A lone phenylalanine, set on a helix among aliphatic side chains and lysines, was the landmark of the binding site on our target, an archaeal HTH-type transcriptional regulator. All structures and outcomes here were predicted computationally, and none was checked by experiment.

Target sequence: MEGEASNRDIRRHIINACIQWARIKGYSDSAGYLRGLAISAKDPVTLDELVQDTGYSKSTVSLNMNQLKNLGLVKRVVIPGDKRHLYAPITDPETIKTNMLDAITKEVQLFCEALNKTESDILAGRDDAKYLLERIASLRQSYEMGKKAIDFLRKQSLDEIKESLE

Starting minibinder: SAIEIALELGMAPDGLEEKIEEVREEYGHTPAGRRQLRFAVRILERMAEEFDGDDADYAREIIREVRKILA

Co-folded model of the target and the binder:
Amino acid sequence: MEGEASNRDIRRHIINACIQWARIKGYSDSAGYLRGLAISAKDPVTLDELVQDTGYSKSTVSLNMNQLKNLGLVKRVVIPGDKRHLYAPITDPETIKTNMLDAITKEVQLFCEALNKTESDILAGRDDAKYLLERIASLRQSYEMGKKAIDFLRKQSLDEIKESLE
Amino acid sequence: SAIEIALELGMAPDGLEEKIEEVREEYGHTPAGRRQLRFAVRILERMAEEFDGDDADYAREIIREVRKILA
Repeated sequence: MEGEASNRDIRRHIINACIQWARIKGYSDSAGYLRGLAISAKDPVTLDELVQDTGYSKSTVSLNMNQLKNLGLVKRVVIPGDKRHLYAPITDPETIKTNMLDAITKEVQLFCEALNKTESDILAGRDDAKYLLERIASLRQSYEMGKKAIDFLRKQSLDEIKESLE
Repeated sequence: SAIEIALELGMAPDGLEEKIEEVREEYGHTPAGRRQLRFAVRILERMAEEFDGDDADYAREIIREVRKILA
């Protein structure tokens, strides 16, 4: 049941695709199920509607919806005067690409800063950790390649990339 | 997605062999997965054209490895 939508649910193919997406990415089945519900809903959904639809606890729904928001796959909808927590899916492929690239950029920046600080400490003679210098150089090269790839991909539209495939 | 495949492969120079095996297991056995790998190859080809020296050579190495999966 939790791994698949009901056989009679009109939304089942979208939900099942999202569950398989989650499994491929290493996320929970519940994250996939909730994304599928958000995508197949007519209007933005509340946490309470998602609880009702899935039978998950409110804390489980809240945690997974926050994860999906941080992944750039759903967004919080705020209506002035409405205190409800509403979520809508992000389905535009260019927006999903941009959000993914932004997340990877932050990861690369964090690790590059850590590598630079560690190298500085070793060179200042604080530790006998010269074995890390080669590892740091290799990791930095990988992240610098990643930075160049990210910059290149930000400039390319998905349509341009697809056209190069013919 | 093919963009994610290309980025994961590009940021794994010390772990390329392991990453290639992961990609083969995840994408190499279905028509849909193989289409994603072909798309990823095109992205990597565009990156190899954009990059210089060792970075371009590395992108070409990745392309060769992915093509072995597709063969």

That phenylalanine, target Phe152, lay against binder helix 3, which also reached target Ile161 and Leu165. Binder helix 1 covered target Met100, Gly146, Ala149 and Leu153. Each trial mutated the best design so far, the parent sequence, and only improvements were carried forward.

## Trial 1: Glu4 and Phe51

The mutations p.Glu4Trp + p.Phe51Lys replaced a helix 1 glutamate, salt-bridged to target Lys25, and a loop phenylalanine resting on target Met145 and Lys148. In predicted binding, the advantage went to the parent sequence. The variant could not be placed reliably. A lysine beside target Lys148 may have been repelled, though the bulky tryptophan could also have been responsible.

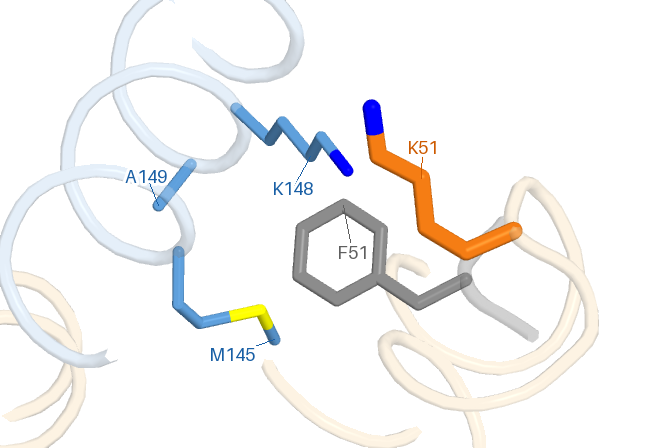
Binder p.Phe51Lys, with the old side chain gray, the new one orange, and target Met145, Lys148 and Ala149 blue. Dashes in these pictures mark polar contacts in a single prediction; the text counts only contacts that most of the models share.

## Trial 2: Arg46 and Ala59

Before p.Arg46Tyr + p.Ala59Ile, the helix 3 arginine lay on target Phe152 and hydrogen-bonded to Gln156, while the helix 4 alanine grazed target Met145. The pair yielded a binder expected to grip less firmly than the parent sequence. No dependable pose emerged, but a rigid ring may have been a poor substitute for arginine's flexible reach.

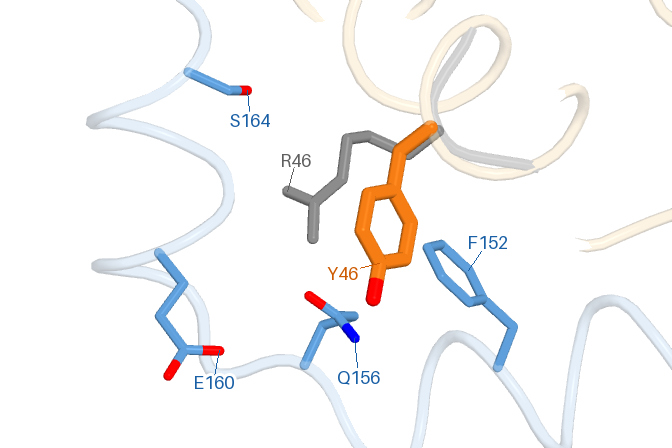
Binder p.Arg46Tyr, overlaid on the parent's pose, near target Phe152 and Gln156.

## Trial 3: Phe39, Arg42 and Glu50

Along helix 3, p.Phe39Trp + p.Arg42Thr + p.Glu50Leu changed residues that together covered target Ile161, Leu165 and Phe152. What this did to modelled binding was weaken it. With the variant's position uncertain, the loss could not be traced to any one mutation.

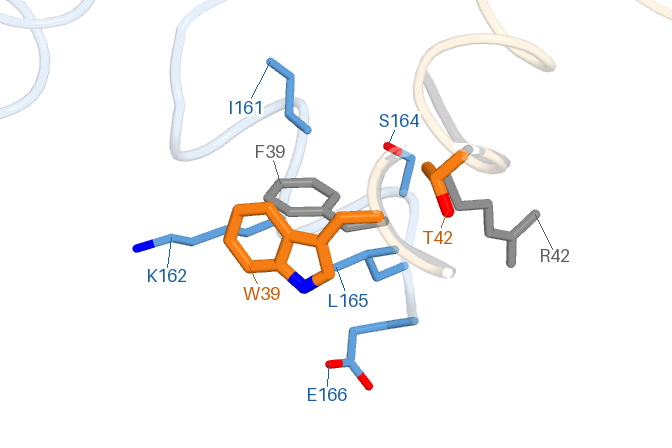
Binder p.Phe39Trp + p.Arg42Thr near target Ile161, Ser164 and Leu165.

## Trial 4: Ser1 and Phe51

In p.Ser1Val + p.Phe51Trp, the terminal serine had only brushed target Met100, whereas the phenylalanine had leaned on target Met145 and Lys148. Our model estimated that the mutations diminished binding. It found no convincing arrangement for the complex. Tryptophan may have been too large here, although the valine was not tested separately.

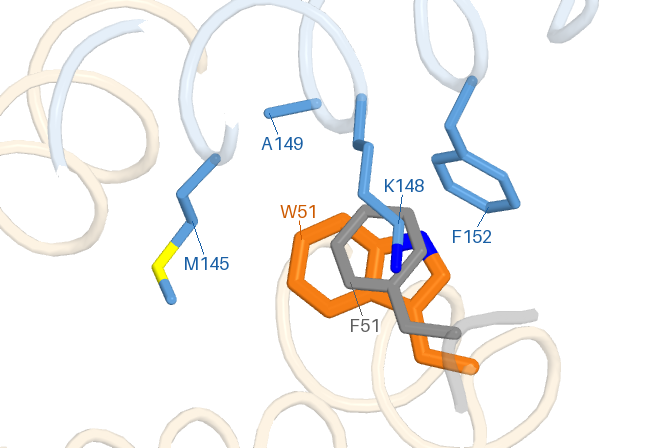
Binder p.Phe51Trp beside target Met145, Lys148 and Phe152.

## Trial 5: Arg42 and Arg46

With p.Arg42Glu + p.Arg46Met, helix 3 exchanged one arginine lying on target Leu165 and another engaging target Phe152 and Gln156. Against the parent sequence, predicted binding was roughly a tie, so the parent stayed. Binder Glu42 still met Leu165, and Met46 lay against target Phe152, Ile161 and Ser164, while binder Phe39 lost Ile161. Methionine's flexible, nonpolar chain plausibly made up for the missing hydrogen bond.

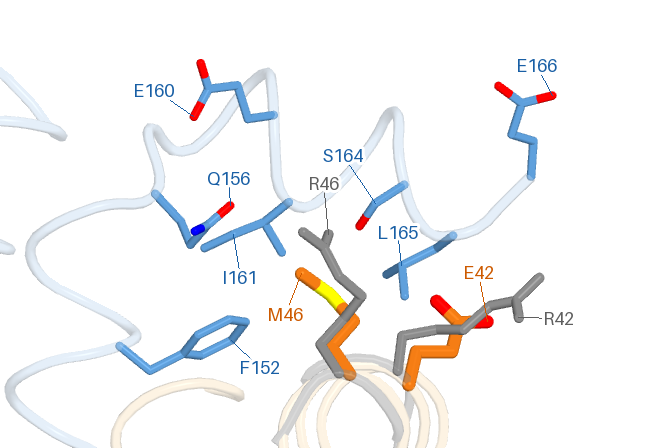
Binder p.Arg42Glu + p.Arg46Met with target Phe152, Ile161 and Leu165.

## Trial 6: Met11 and Ile43

The pair p.Met11Asn + p.Ile43Met altered a helix 1 methionine covering target Gly146 and a helix 3 isoleucine touching target Ile161. The resulting binder was predicted to hold less firmly than the parent sequence. Its placement was unresolved. Glycine leaves a hollow on a helix surface, and a short, polar asparagine would probably fill it poorly.

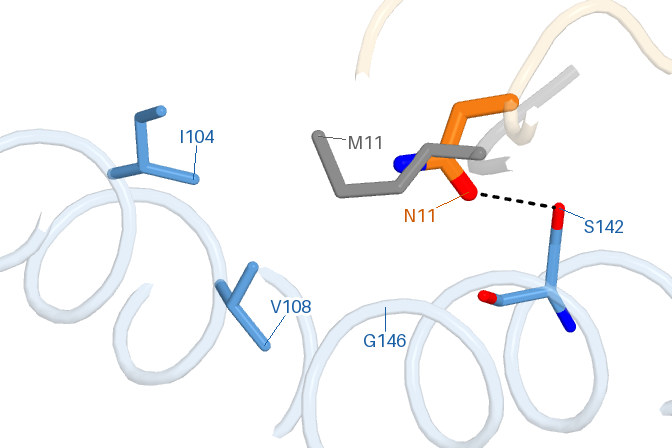
Binder p.Met11Asn facing target Ile104, Val108 and Gly146.

## Trial 7: Ile3 and Phe39

Next, p.Ile3Ser + p.Phe39Arg replaced a helix 1 isoleucine on target Lys97 and Met100 and the phenylalanine on target Ile161 and Leu165. The computed effect was to leave binding about as it was, and neither mutation was kept. Binder Ser3 met target Leu153, while Arg39 found no lasting partner. New contacts elsewhere may have compensated, including a backbone hydrogen bond from binder Ala12 to target Ser142 and a salt bridge from binder Glu50 to target Lys155.

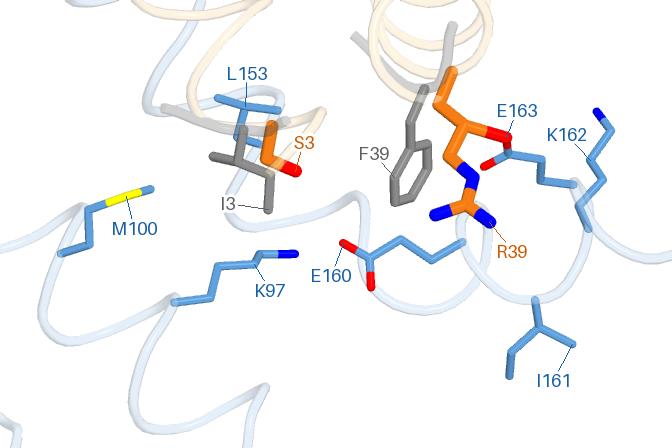
Binder p.Ile3Ser + p.Phe39Arg with target Met100, Leu153 and Ile161.

## Trial 8: Glu4, Asp14 and Glu26

Of the acidic residues removed by p.Glu4Ser + p.Asp14Val + p.Glu26Gly, Glu4 had engaged target Lys25 and Met100, loop residue Asp14 had no regular partner, and Glu26 on helix 2 had skimmed target Ile24. Our model estimated essentially no change in binding, and the parent sequence stood. Binder Ser4 and Val14 only grazed target Met100 and Ser138, respectively. The salt bridge to Lys25 therefore seemed dispensable.

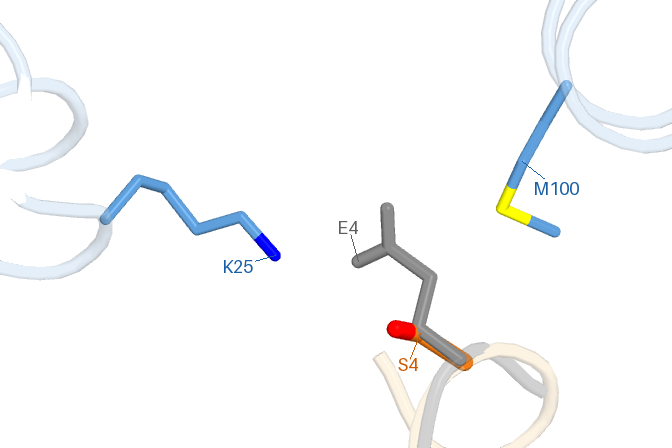
Binder p.Glu4Ser beside target Lys25 and Met100.

## Trial 9: Ile3 and Ala6

On helix 1, p.Ile3Val + p.Ala6Thr shortened the residue on target Lys97 and Met100 and enlarged one with no persistent contact. In predicted binding, the advantage went to the variant, which became the parent sequence. Binder Val3 retained Met100, and Thr6 just reached target Leu153. On helix 3, Arg42 gained target Ile161 and a hydrogen bond to Ser164, and binder Ile43 gained Leu153, suggesting that small changes had reseated the whole binder.

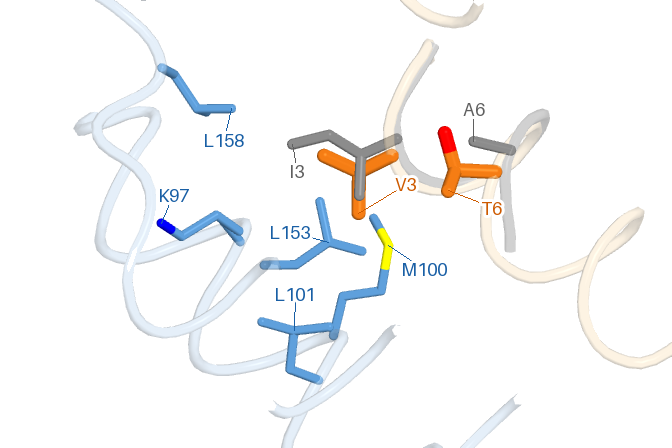
Binder p.Ile3Val + p.Ala6Thr near target Lys97, Met100 and Leu153.

## Trial 10: Ser1 and Phe39

The mutations p.Ser1Trp + p.Phe39Leu changed the serine near target Met100 and a ring now nestled among target Leu158, Ile161, Lys162 and Leu165. They yielded a binder expected to grip far less firmly than the parent sequence. No trustworthy pose was found. Since position 39 had earlier accepted arginine, and both Ser1 variants fared badly, the terminal tryptophan was a reasonable but unproven suspect.

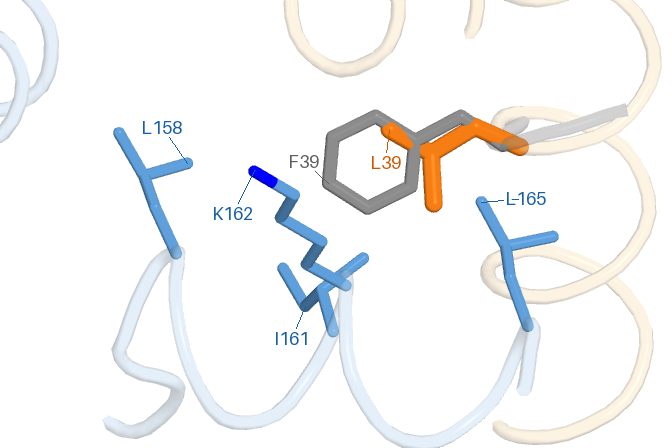
Binder p.Phe39Leu among target Leu158, Ile161, Lys162 and Leu165.

## Trial 11: Met11, Arg42 and Glu50

Before p.Met11His + p.Arg42Ser + p.Glu50Tyr, the methionine covered target Tyr143 and Gly146, the arginine engaged target Ile161, Ser164 and Leu165, and the glutamate met target Phe152 and Lys155. What the mutations did to predicted binding was weaken it. Binder His11 only brushed target Ser142 and Gly146, Ser42 kept just Leu165, and Tyr50 traded the Lys155 salt bridge for a hydrogen bond. Looser packing and the lost charge pair could both have contributed.

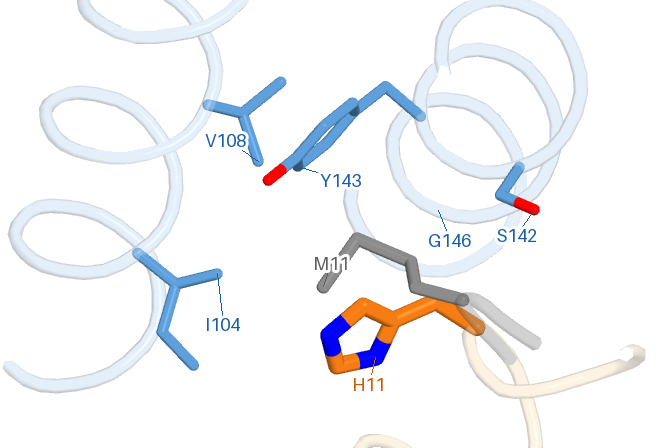
Binder p.Met11His facing target Ser142, Tyr143 and Gly146.

## Trial 12: Arg35 and Ala59

Neither residue changed by p.Arg35Glu + p.Ala59Asn, on helices 3 and 4, had consistently touched the target in this parent. Our model estimated that the pair boosted binding, and both were carried forward. The new side chains also stayed off the target. Binder Val3 gained target Leu158, while binder Ile43 and Asp55 lost target Leu153 and Met145, respectively. These contacts did not explain the gain.

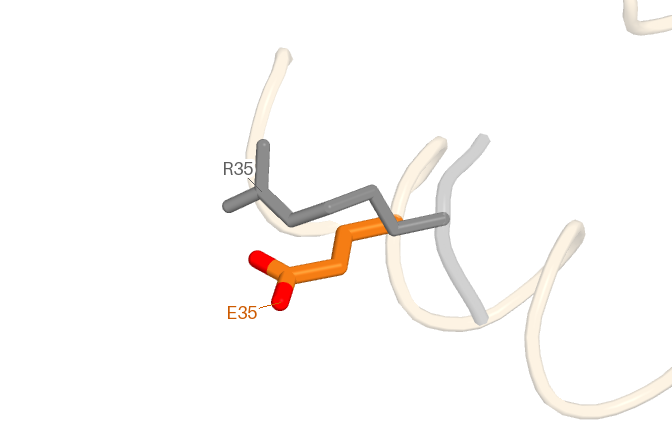
Binder p.Arg35Glu, with no target residue close enough to draw.

## Trial 13: Gly10, Phe39 and Tyr58

In p.Gly10Ala + p.Phe39Ile + p.Tyr58His, the helix 1 glycine had grazed target Met145, the helix 4 tyrosine had rested on it, and the phenylalanine had met target Leu158, Ile161, Lys162 and Leu165. Computed binding favored the variant, making it the parent sequence. Binder Ala10 lightly touched target Met145 and Ala149, His58 kept Met145, and Ile39 kept Lys162 and Leu165, while binder Ile43 regained target Leu153. Alanine may have steadied helix 1, but its contribution was not isolated.

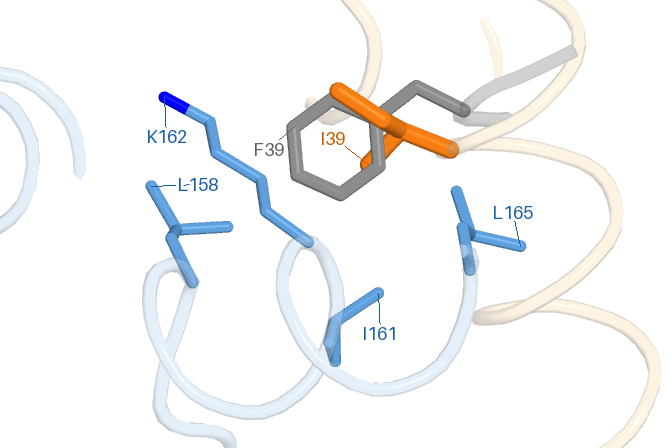
Binder p.Phe39Ile among target Leu158, Ile161, Lys162 and Leu165.

## Trial 14: Leu7 and Tyr27

The pair p.Leu7Arg + p.Tyr27Gln replaced a helix 1 leucine seated on target Ala149 and Leu153 and a helix 2 tyrosine skimming target Lys25. This gave a binder predicted to hold far less firmly than the parent sequence. It had no well-defined position on the target, most likely because a long, charged side chain had been pushed into a hydrophobic patch.

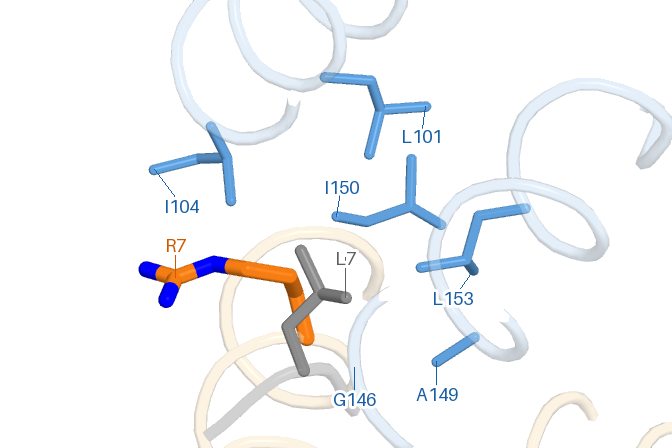
Binder p.Leu7Arg facing target Leu101, Ala149, Ile150 and Leu153.

## Trial 15: Ile43 and Leu44

On helix 3, p.Ile43Tyr + p.Leu44Phe enlarged a residue touching target Leu153 and Ile161 and a neighbour outside the interface. The effect on modelled binding was to strengthen it, and the variant became the parent sequence. Binder Tyr43 spanned target Phe152, Leu153, Gln156 and Ile161, and binder Arg42 added a hydrogen bond to the backbone of target Ser164. The broad ring probably filled this surface better, even as binder Glu50 and Phe51 lost Phe152. Binder Phe44 made no stable target contact but could have helped internally.

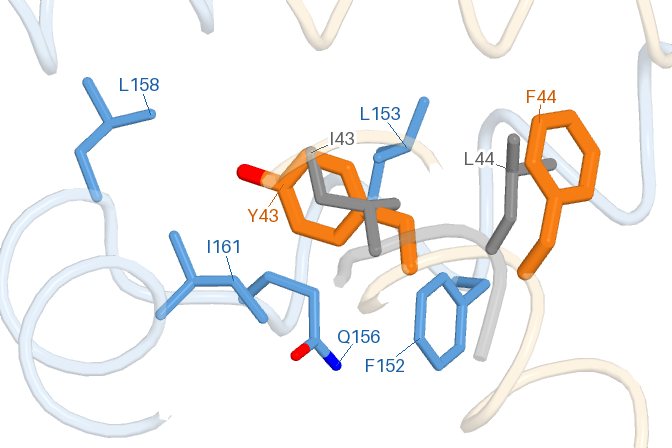
Binder p.Ile43Tyr + p.Leu44Phe near target Phe152, Leu153, Gln156 and Ile161.

## Trial 16: Arg38, Ile39 and Arg42

Before p.Arg38Pro + p.Ile39Leu + p.Arg42Leu, Arg38 grazed target Leu165, Ile39 met target Ile161 and Lys162, and Arg42 hydrogen-bonded to target Ser164 while packing around it. Our model estimated that binding diminished relative to the parent sequence. All three new residues touched Leu165, but the hydrogen bonds to Ser164 were gone. That loss, or proline straining helix 3, may have outweighed the packing.

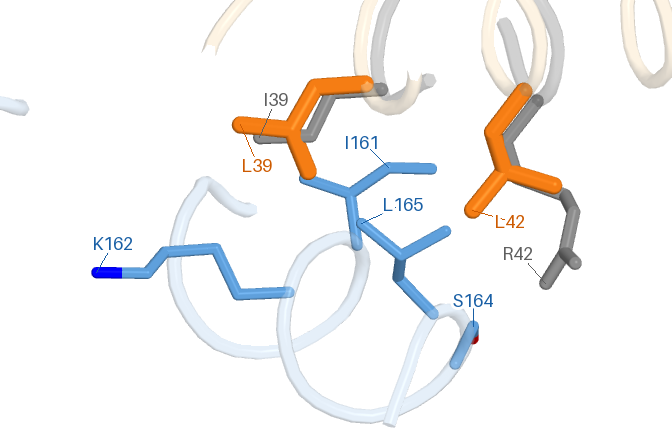
Binder p.Ile39Leu + p.Arg42Leu with target Ile161, Lys162, Ser164 and Leu165.

## Trial 17: Arg46 and His58

With p.Arg46Asn + p.His58Phe, the binder exchanged an arginine engaging target Phe152, Gln156, Glu160 and Ile161, and a histidine on target Met145. In predicted binding, the parent sequence had the advantage. Binder Phe58 kept Met145, and Asn46 kept Phe152 and Gln156 but lost Ile161 and the Glu160 salt bridge. Asparagine apparently lacked the necessary reach, and it carried no charge.

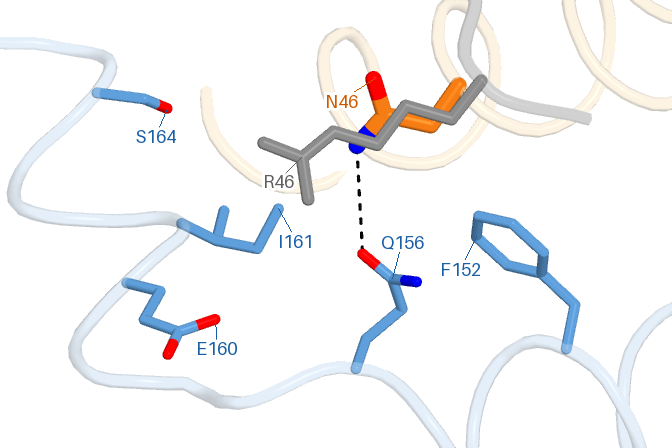
Binder p.Arg46Asn near target Phe152, Gln156, Glu160 and Ile161.

## What the predictions favored

The best design came from trial 15 and was predicted to bind far better than the start. It carried p.Ile3Val + p.Ala6Thr + p.Gly10Ala + p.Arg35Glu + p.Phe39Ile + p.Ile43Tyr + p.Leu44Phe + p.Tyr58His + p.Ala59Asn.

Final sequence: SAVEITLELAMAPDGLEEKIEEVREEYGHTPAGREQLRIAVRYFERMAEEFDGDDADHNREIIREVRKILA

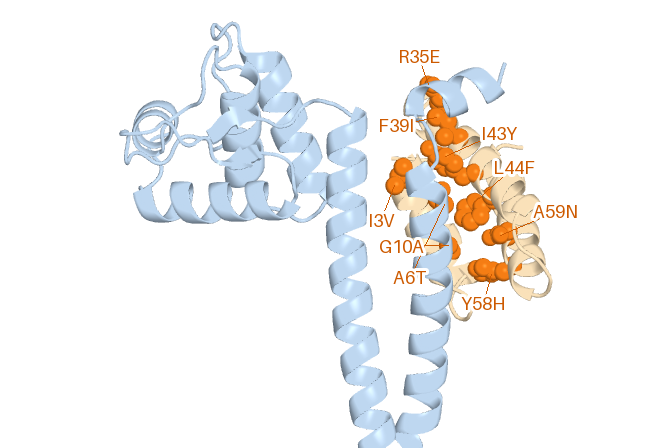
The final complex, with the target pale blue, the binder pale orange and side chains differing from the start as orange spheres.

Because mutations always came in groups, each positional preference remained an inference. The predictions favored a hydrophobic centre: binder Leu7 on target Ile150 and Leu153, binder Met11 over target Gly146, and a broad aromatic at binder position 43, beside Met47, against target Phe152. Modest side chains suited binder positions 3, 6 and 10.

Around that centre, they favored long side chains that could both pack and make polar contacts: binder Arg42 with target Ser164, binder Arg46 with target Gln156 and Glu160, and binder Glu50 with target Lys155. The arginines were not irreplaceable, since glutamate and methionine together had matched them early on. Position 39 did not need a ring, and binder Glu4 could lose its salt bridge.

The predictions argued against charge at binder position 7, polar replacements at 11, tyrosine or a short side chain at 46, larger residues at the N-terminus, proline in helix 3, and exchanging binder Phe51 for lysine or tryptophan.